The target is an Arm DNA-binding domain-containing protein from Enterobacterales.

Target sequence: MTQYRQQNNKNDGITQRNTDVLTDKKLKSLKPEGKLYKLSDRDGLYVAVSKTGVISFRYDYRFNRCRDTITFGRYSDDGITLAEARNLLLEAKKLLNSGVSPASS

Starting binder: QPPSVTAALLYVRWRAPAPGAPSNVPYYAYARITTPNGVTYRKVRLETVTVTDDEADEVDERAFRRARRFRRRLRRRLRRQ

Backbone model:
Amino acid sequence: MTQYRQQNNKNDGITQRNTDVLTDKKLKSLKPEGKLYKLSDRDGLYVAVSKTGVISFRYDYRFNRCRDTITFGRYSDDGITLAEARNLLLEAKKLLNSGVSPASS
Amino acid sequence: QPPSVTAALLYVRWRAPAPGAPSNVPYYAYARITTPNGVTYRKVRLETVTVTDDEADEVDERAFRRARRFRRRLRRRLRRQ
Repeated sequence: MTQYRQQNNKNDGITQRNTDVLTDKKLKSLKPEGKLYKLSDRDGLYVAVSKTGVISFRYDYRFNRCRDTITFGRYSDDGITLAEARNLLLEAKKLLNSGVSPASS
Repeated sequence: QPPSVTAALLYVRWRAPAPGAPSNVPYYAYARITTPNGVTYRKVRLETVTVTDDEADEVDERAFRRARRFRRRLRRRLRRQ
């Protein structure tokens, strides 16, 4: 539960609020790290940063005891903005909650 | 003039494979279609691929590009109506 209390104003270069919405500035600063890594936004939205530096907006949810991943798009010149990703997440959650589920093909 | 028909790509859905094991992963695109009669949703299976977790990022990119092509084709068809 407990060892990632990163919310304090630690001197580790983390200037964002820790629980913790992303910002365009933060997203532009992200660098590849040799393996895909993830950073949370809010409401379950997160970004995945690939080994090559591609940033994708994603949301994971459970369906039939399995975890499915939704990708909304890339953070790039020809992708989507952070605000667009957040709005798409809200719409996707409504679909998931309404039984008009993408999973019920 | 009332808008005739639009289509907006909502998302692509997929399931990540287990680490180190290939999986057959269907990819689905969801589009919201707005017409004068209301809003409907269209779900399309884009393809099923066999991937490992090391490849998930690249497959995600391919799937999203295919979903954007699907949206463009759908939009053209609906505008002709």

All structures and binding changes here came from computational modelling, not from measurement.

The first design made the substitution Y11F in the binder's first strand, where the tyrosine had rested against the target's I70, F72, A92 and P102. My read on Y11F: probably a gain in predicted affinity, and it became the running best. The phenylalanine kept I70, F72 and A92 and traded P102 for L95. This nonpolar patch likely suited a ring with no hydroxyl to bury.

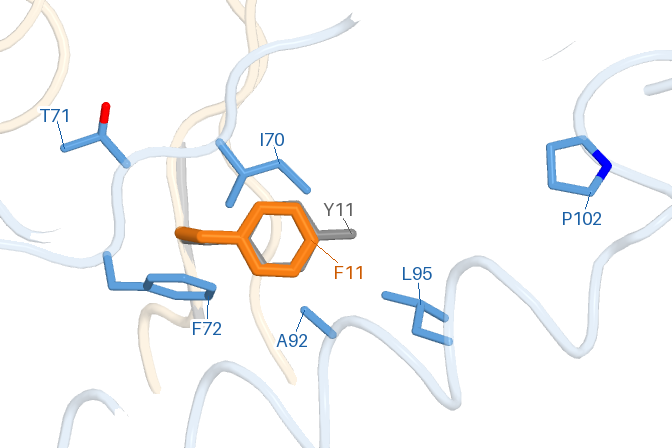
Y11F, with the old side chain in gray, the new one in orange and target residues including I70, F72, A92, L95 and P102 in blue. Throughout, dashed lines are the polar contacts of just the one model drawn; the text counts only contacts that most of the models share.

The next design paired F11H, at that same patch, with E61A, which removed a helix glutamate salt-bridged to the target's R74. In this variant, predicted recognition of the target was far poorer, and it was dropped. The model could not place the binder reliably. A polar ring among hydrocarbons and a missing charge pair were both plausible causes.

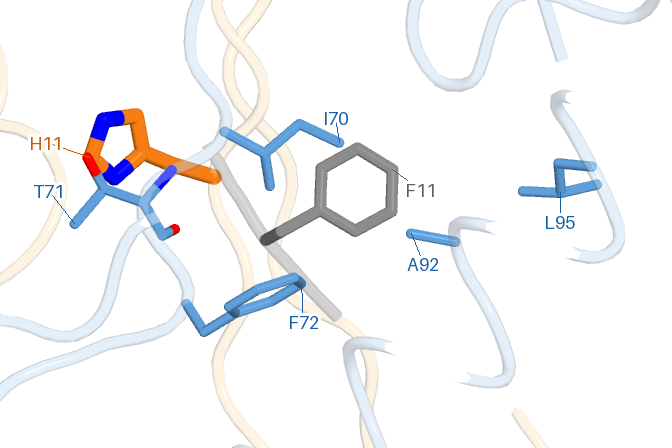
F11H beside the target's I70, F72, A92 and L95.

F11M then replaced the same ring, alongside A16I at a loop residue whose backbone had hydrogen-bonded to that of the target's R67. F11M with A16I on the target: probable impairment in the model, so F11 and A16 stayed. No dependable binding arrangement emerged. Flexible methionine may have filled the patch less well, or branched isoleucine may have crowded the loop.

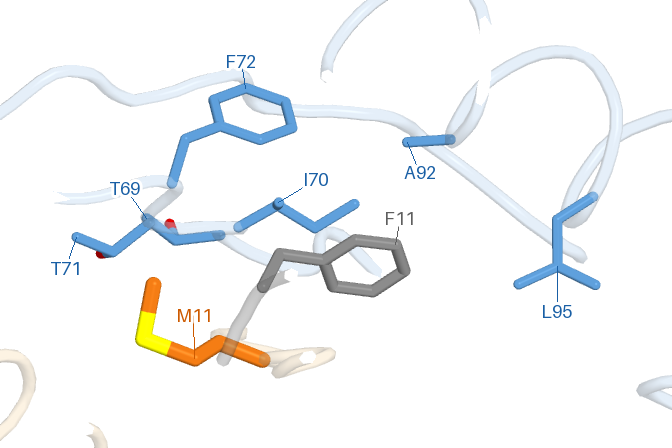
F11M, laid onto the earlier design's pose, near the target's I70, F72, A92 and L95.

L10V shortened a first-strand leucine lying against the target's E91, while D57E lengthened a helix aspartate paired with the target's R58. I read this pair as a large loss in predicted affinity, and neither was kept. The binder's position became uncertain. Both substitutions preserved chemical character, which suggested that reach or shape mattered at one site or both.

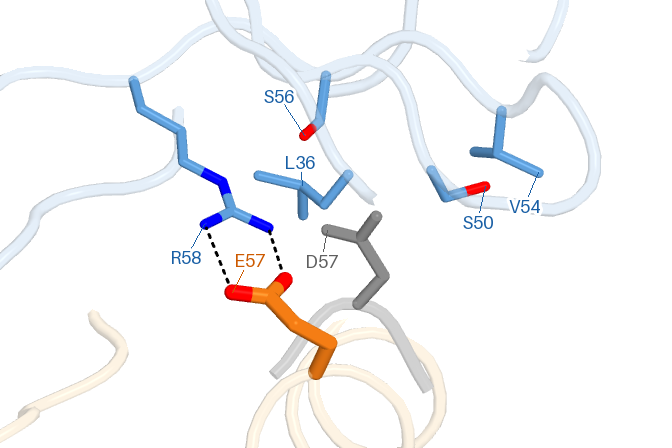
D57E near the target's L36, V54, S56 and R58.

A16S and E61D revisited the loop alanine bonded to the backbone of the target's R67 and the glutamate paired with its R74. Modelled recognition of the target was about the same, and the running best stood. The serine kept the backbone bond and added hydrogen bonds to R67's backbone and T69, while the shorter acid retained the salt bridge. The added bonds may merely have replaced bonds to water.

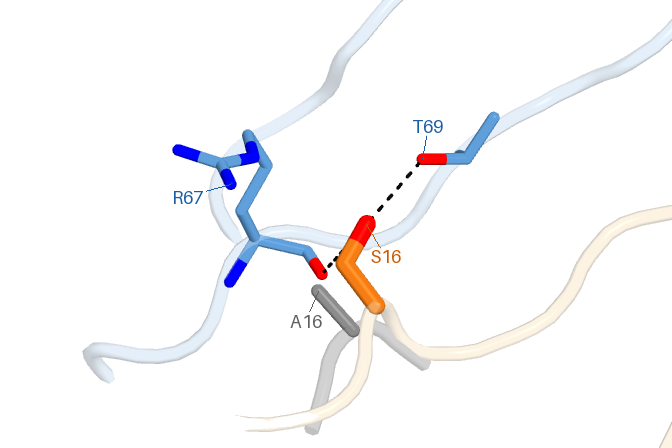
A16S with the target's R67 and T69.

The following design combined W14Y and R42Y. The binder's W14 had lain against the target's T69 and paired with its backbone, while R42, in the third strand, had made no lasting contact. The pair on the target: probable improvement in predicted binding, giving a new running best. Y14 preserved both T69 interactions, and Y42 met the target's A103. The binder's K43 gained a backbone bond to A103, and its F11 reached the target's L96. The third strand seemed better seated, though this design could not apportion the credit.

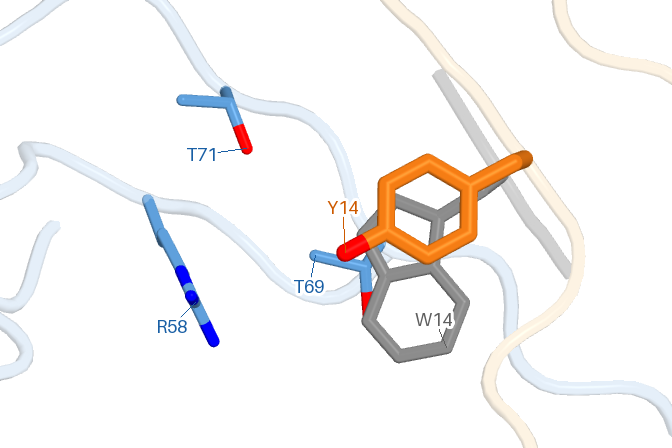
W14Y beside the target's R58, T69 and T71.

R32W replaced a second-strand arginine salt-bridged to the target's E91, and D60E extended a helix aspartate hydrogen-bonded to the target's T71. My read was a steep fall in computed affinity, so both were discarded. The model settled on no convincing complex. Tryptophan could not supply the charge pair, and the longer acid may have overshot its partner.

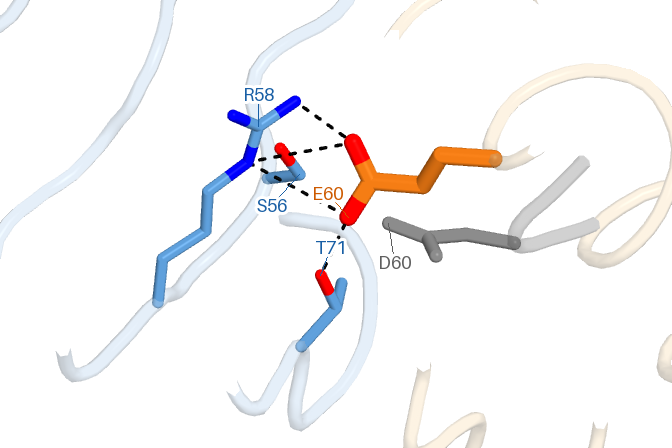
D60E near the target's S56, R58 and T71.

Y27F and R45L altered residues in the binder's second and third strands, neither in regular contact with the target. In this variant, predicted recognition was better, and it became the running best. The new side chains also stayed off the interface. Elsewhere, the binder's D53 and E58 formed salt bridges with the target's R67 and K51, and its D57 met the target's L36, while its L10 left the target's L88. Any benefit was presumably indirect, perhaps through how the helix sat against the sheet.

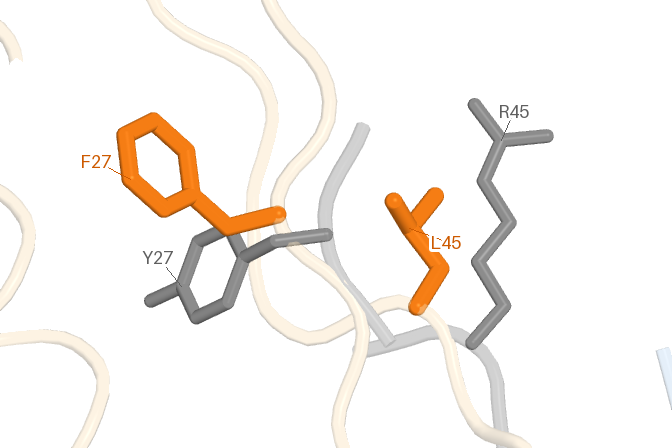
R45L and Y27F, with no target residue close enough to be drawn.

A21E put a charge on a binder loop residue that had stayed clear of the target. A21E on the target: probable severe impairment in the model, and the alanine was retained. The glutamate found no partner, while the binder's R15, A16 and Y30 lost close contact with the target's D68, R67 and P102, respectively. The loop may have shifted, but the contacts did not show why.

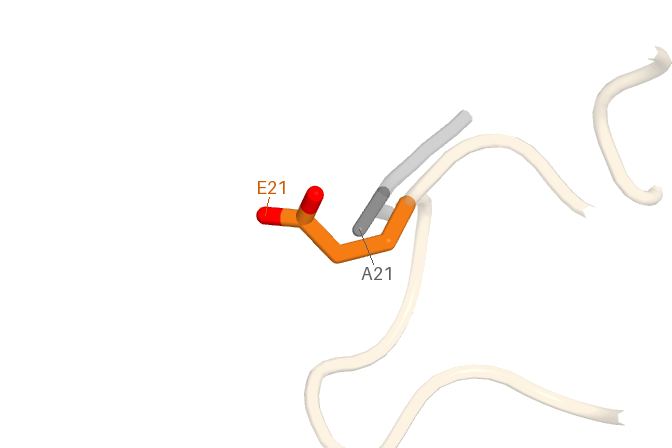
A21E, with the old binder laid onto the new pose and no target residue near enough to show.

Y14W, made alone, restored tryptophan where the tyrosine had lain along the target's T69. Here I read a large loss in predicted affinity, and Y14 stayed. Tryptophan kept the local contacts, but the binder's K43 lost the target's P102 and A103, and its D53 lost the bridge to the target's R67. The bulkier ring probably disturbed the wider fit, suggesting that W14Y had contributed to the earlier gain.

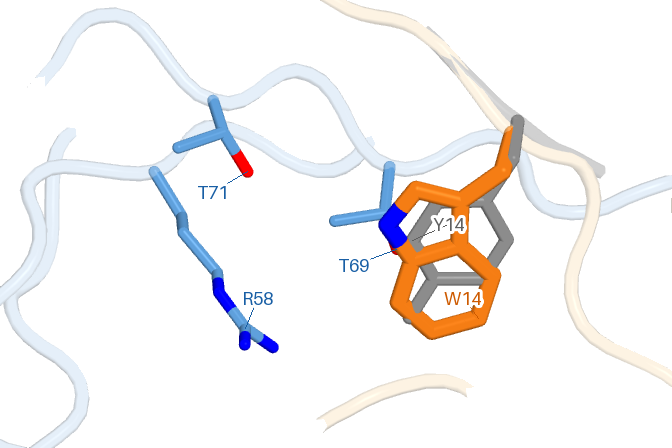
Y14W beside the target's R58, T69 and T71.

A7V, in the first strand, came with P22K, in a loop, both at binder positions with no persistent target contact. Computed recognition of the target was better, making this the running best. Neither new residue engaged the target, and the binder's Y30 lost touch with the target's L95. The contacts did not explain the gain, although valine's preference for strands might have steadied the fold.

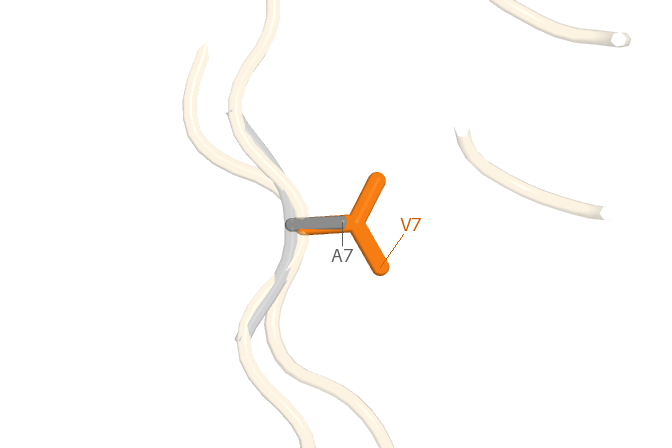
A7V, with no target residue within drawing range.

R32L alone removed the arginine that had lain against the target's E91 and paired with its charge. R32L on the target: probable major impairment of predicted binding, so it was rejected. No reliable docking was found. Leucine, like the tryptophan tried earlier, offered nonpolar bulk without charge, which pointed to the salt bridge as important.

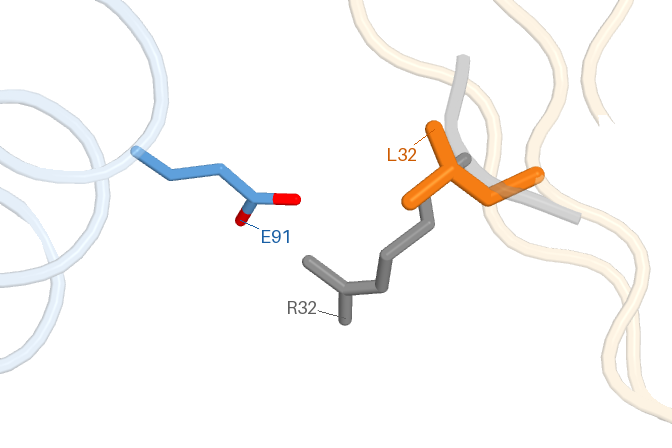
R32L, laid onto the earlier design's pose, beside the target's E91.

Y14S removed the ring over the target's T69, and V39T changed a third-strand valine with no regular target contact. My read on these: a sharp drop in modelled affinity, with neither carried forward. The binder's placement was unresolved. Serine may have left T69 too little cover, though a more polar residue at 39 could also have unsettled the sheet.

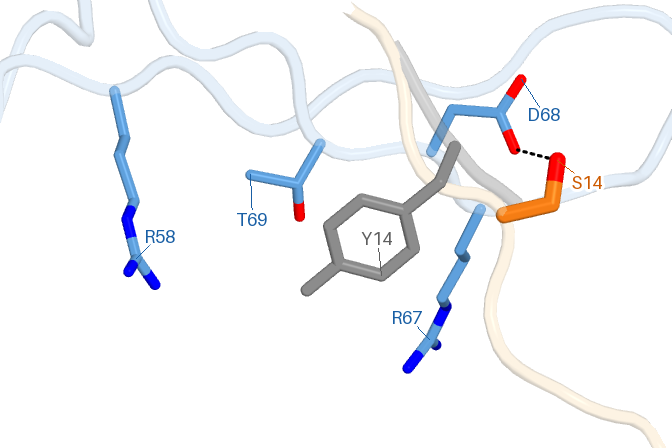
Y14S near the target's R58, R67, D68 and T69.

F11Y returned the hydroxyl to the ring touching the target's I70, F72, A92 and L95. With it, F64W enlarged a helix ring lying over the target's T71, F72 and G73. Predicted recognition was poorer, and the running best held. W64 kept its neighbors, but Y11 no longer reached L95. That agreed with the first design, although the tryptophan may have shared the cost.

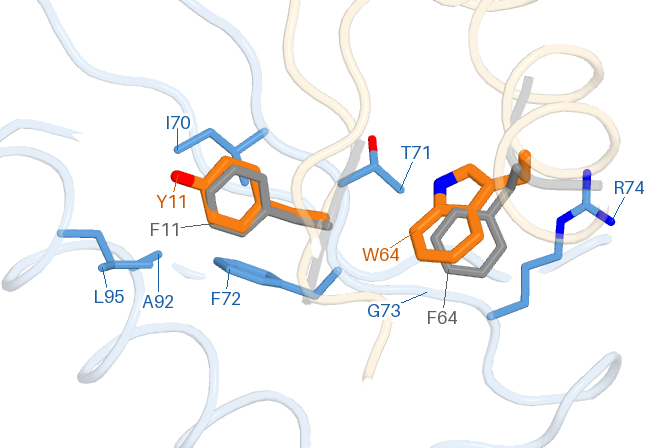
F11Y and F64W among the target's I70, T71, F72, G73, A92 and L95.

Y14T again replaced the ring on the target's T69, while D60F removed an aspartate that now both bridged to the target's R58 and hydrogen-bonded to its T71. The pair on the target: probable heavy impairment in the model, and both were set aside. The predicted complex was too uncertain to interpret. Phenylalanine could form neither polar bond, and threonine, like serine, may have been too small.

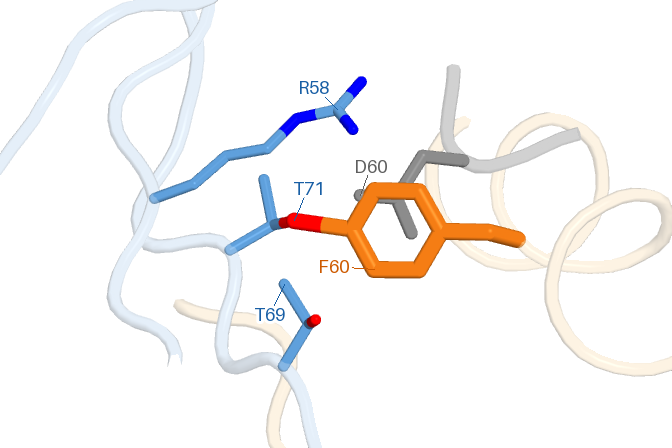
D60F beside the target's R58, T69 and T71.

L10T and F11V shrank adjacent binder residues, the leucine against the target's E91 and the ring in its nonpolar patch. I read this as a large loss in expected affinity, and it was not adopted. The binder shifted: T10 met the target's F72, and V11 took over V12's backbone bond to the target's T71. The binder's R13 lost its salt bridge to the target's D68 and approached the like charge of the target's R58. Without the anchoring ring, the strand had apparently slipped out of register.

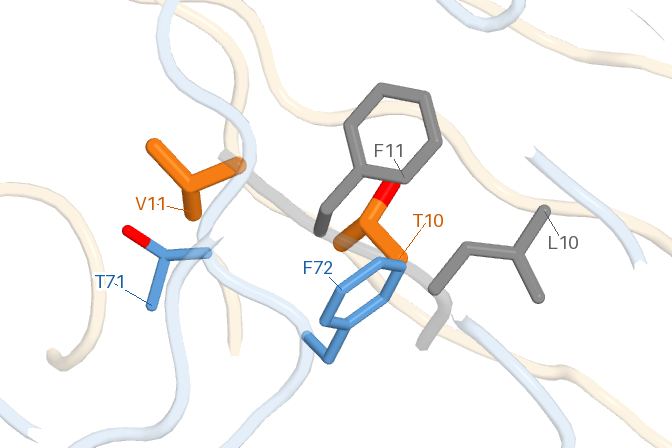
F11V and L10T, with the old binder laid onto the new pose, near the target's T71 and F72.

The best design overall carried A7V, Y11F, W14Y, P22K, Y27F, R42Y and R45L. It was predicted to bind far better than the start, with a confidently modelled interface.

Final binder: QPPSVTVALLFVRYRAPAPGAKSNVPFYAYARITTPNGVTYYKVLLETVTVTDDEADEVDERAFRRARRFRRRLRRRLRRQ

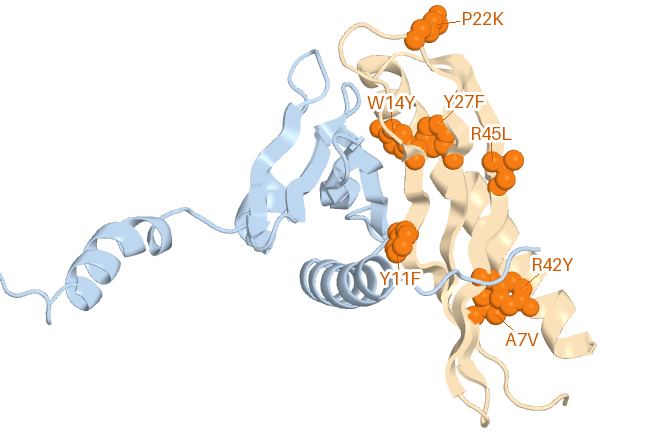
The whole final complex, with the target in pale blue, the binder in pale orange and side chains differing from the start as orange spheres.

The predictions favored a binder strand paired with the target's backbone through binder positions 12, 14 and 16. Phenylalanine at 11 best suited the target's I70, F72, A92 and L95. At 14, tyrosine beat tryptophan, and designs with small residues there fared badly. Around this strand, the favored binder offered R13 and R15 to the target's D68, R32 to its E91, and aspartates at 53, 57 and 60 to its R67, K38 and R58. Binder F64 covered the target's T71 to G73, and residues 41 to 43 lay along its P102 and A103.

The clearest things to avoid were uncharged bulk at 32, tryptophan at 14 and glutamate at 21. The predictions also leaned against shrinking L10 or F11 and lengthening D57 or D60, though those substitutions were only tested in pairs.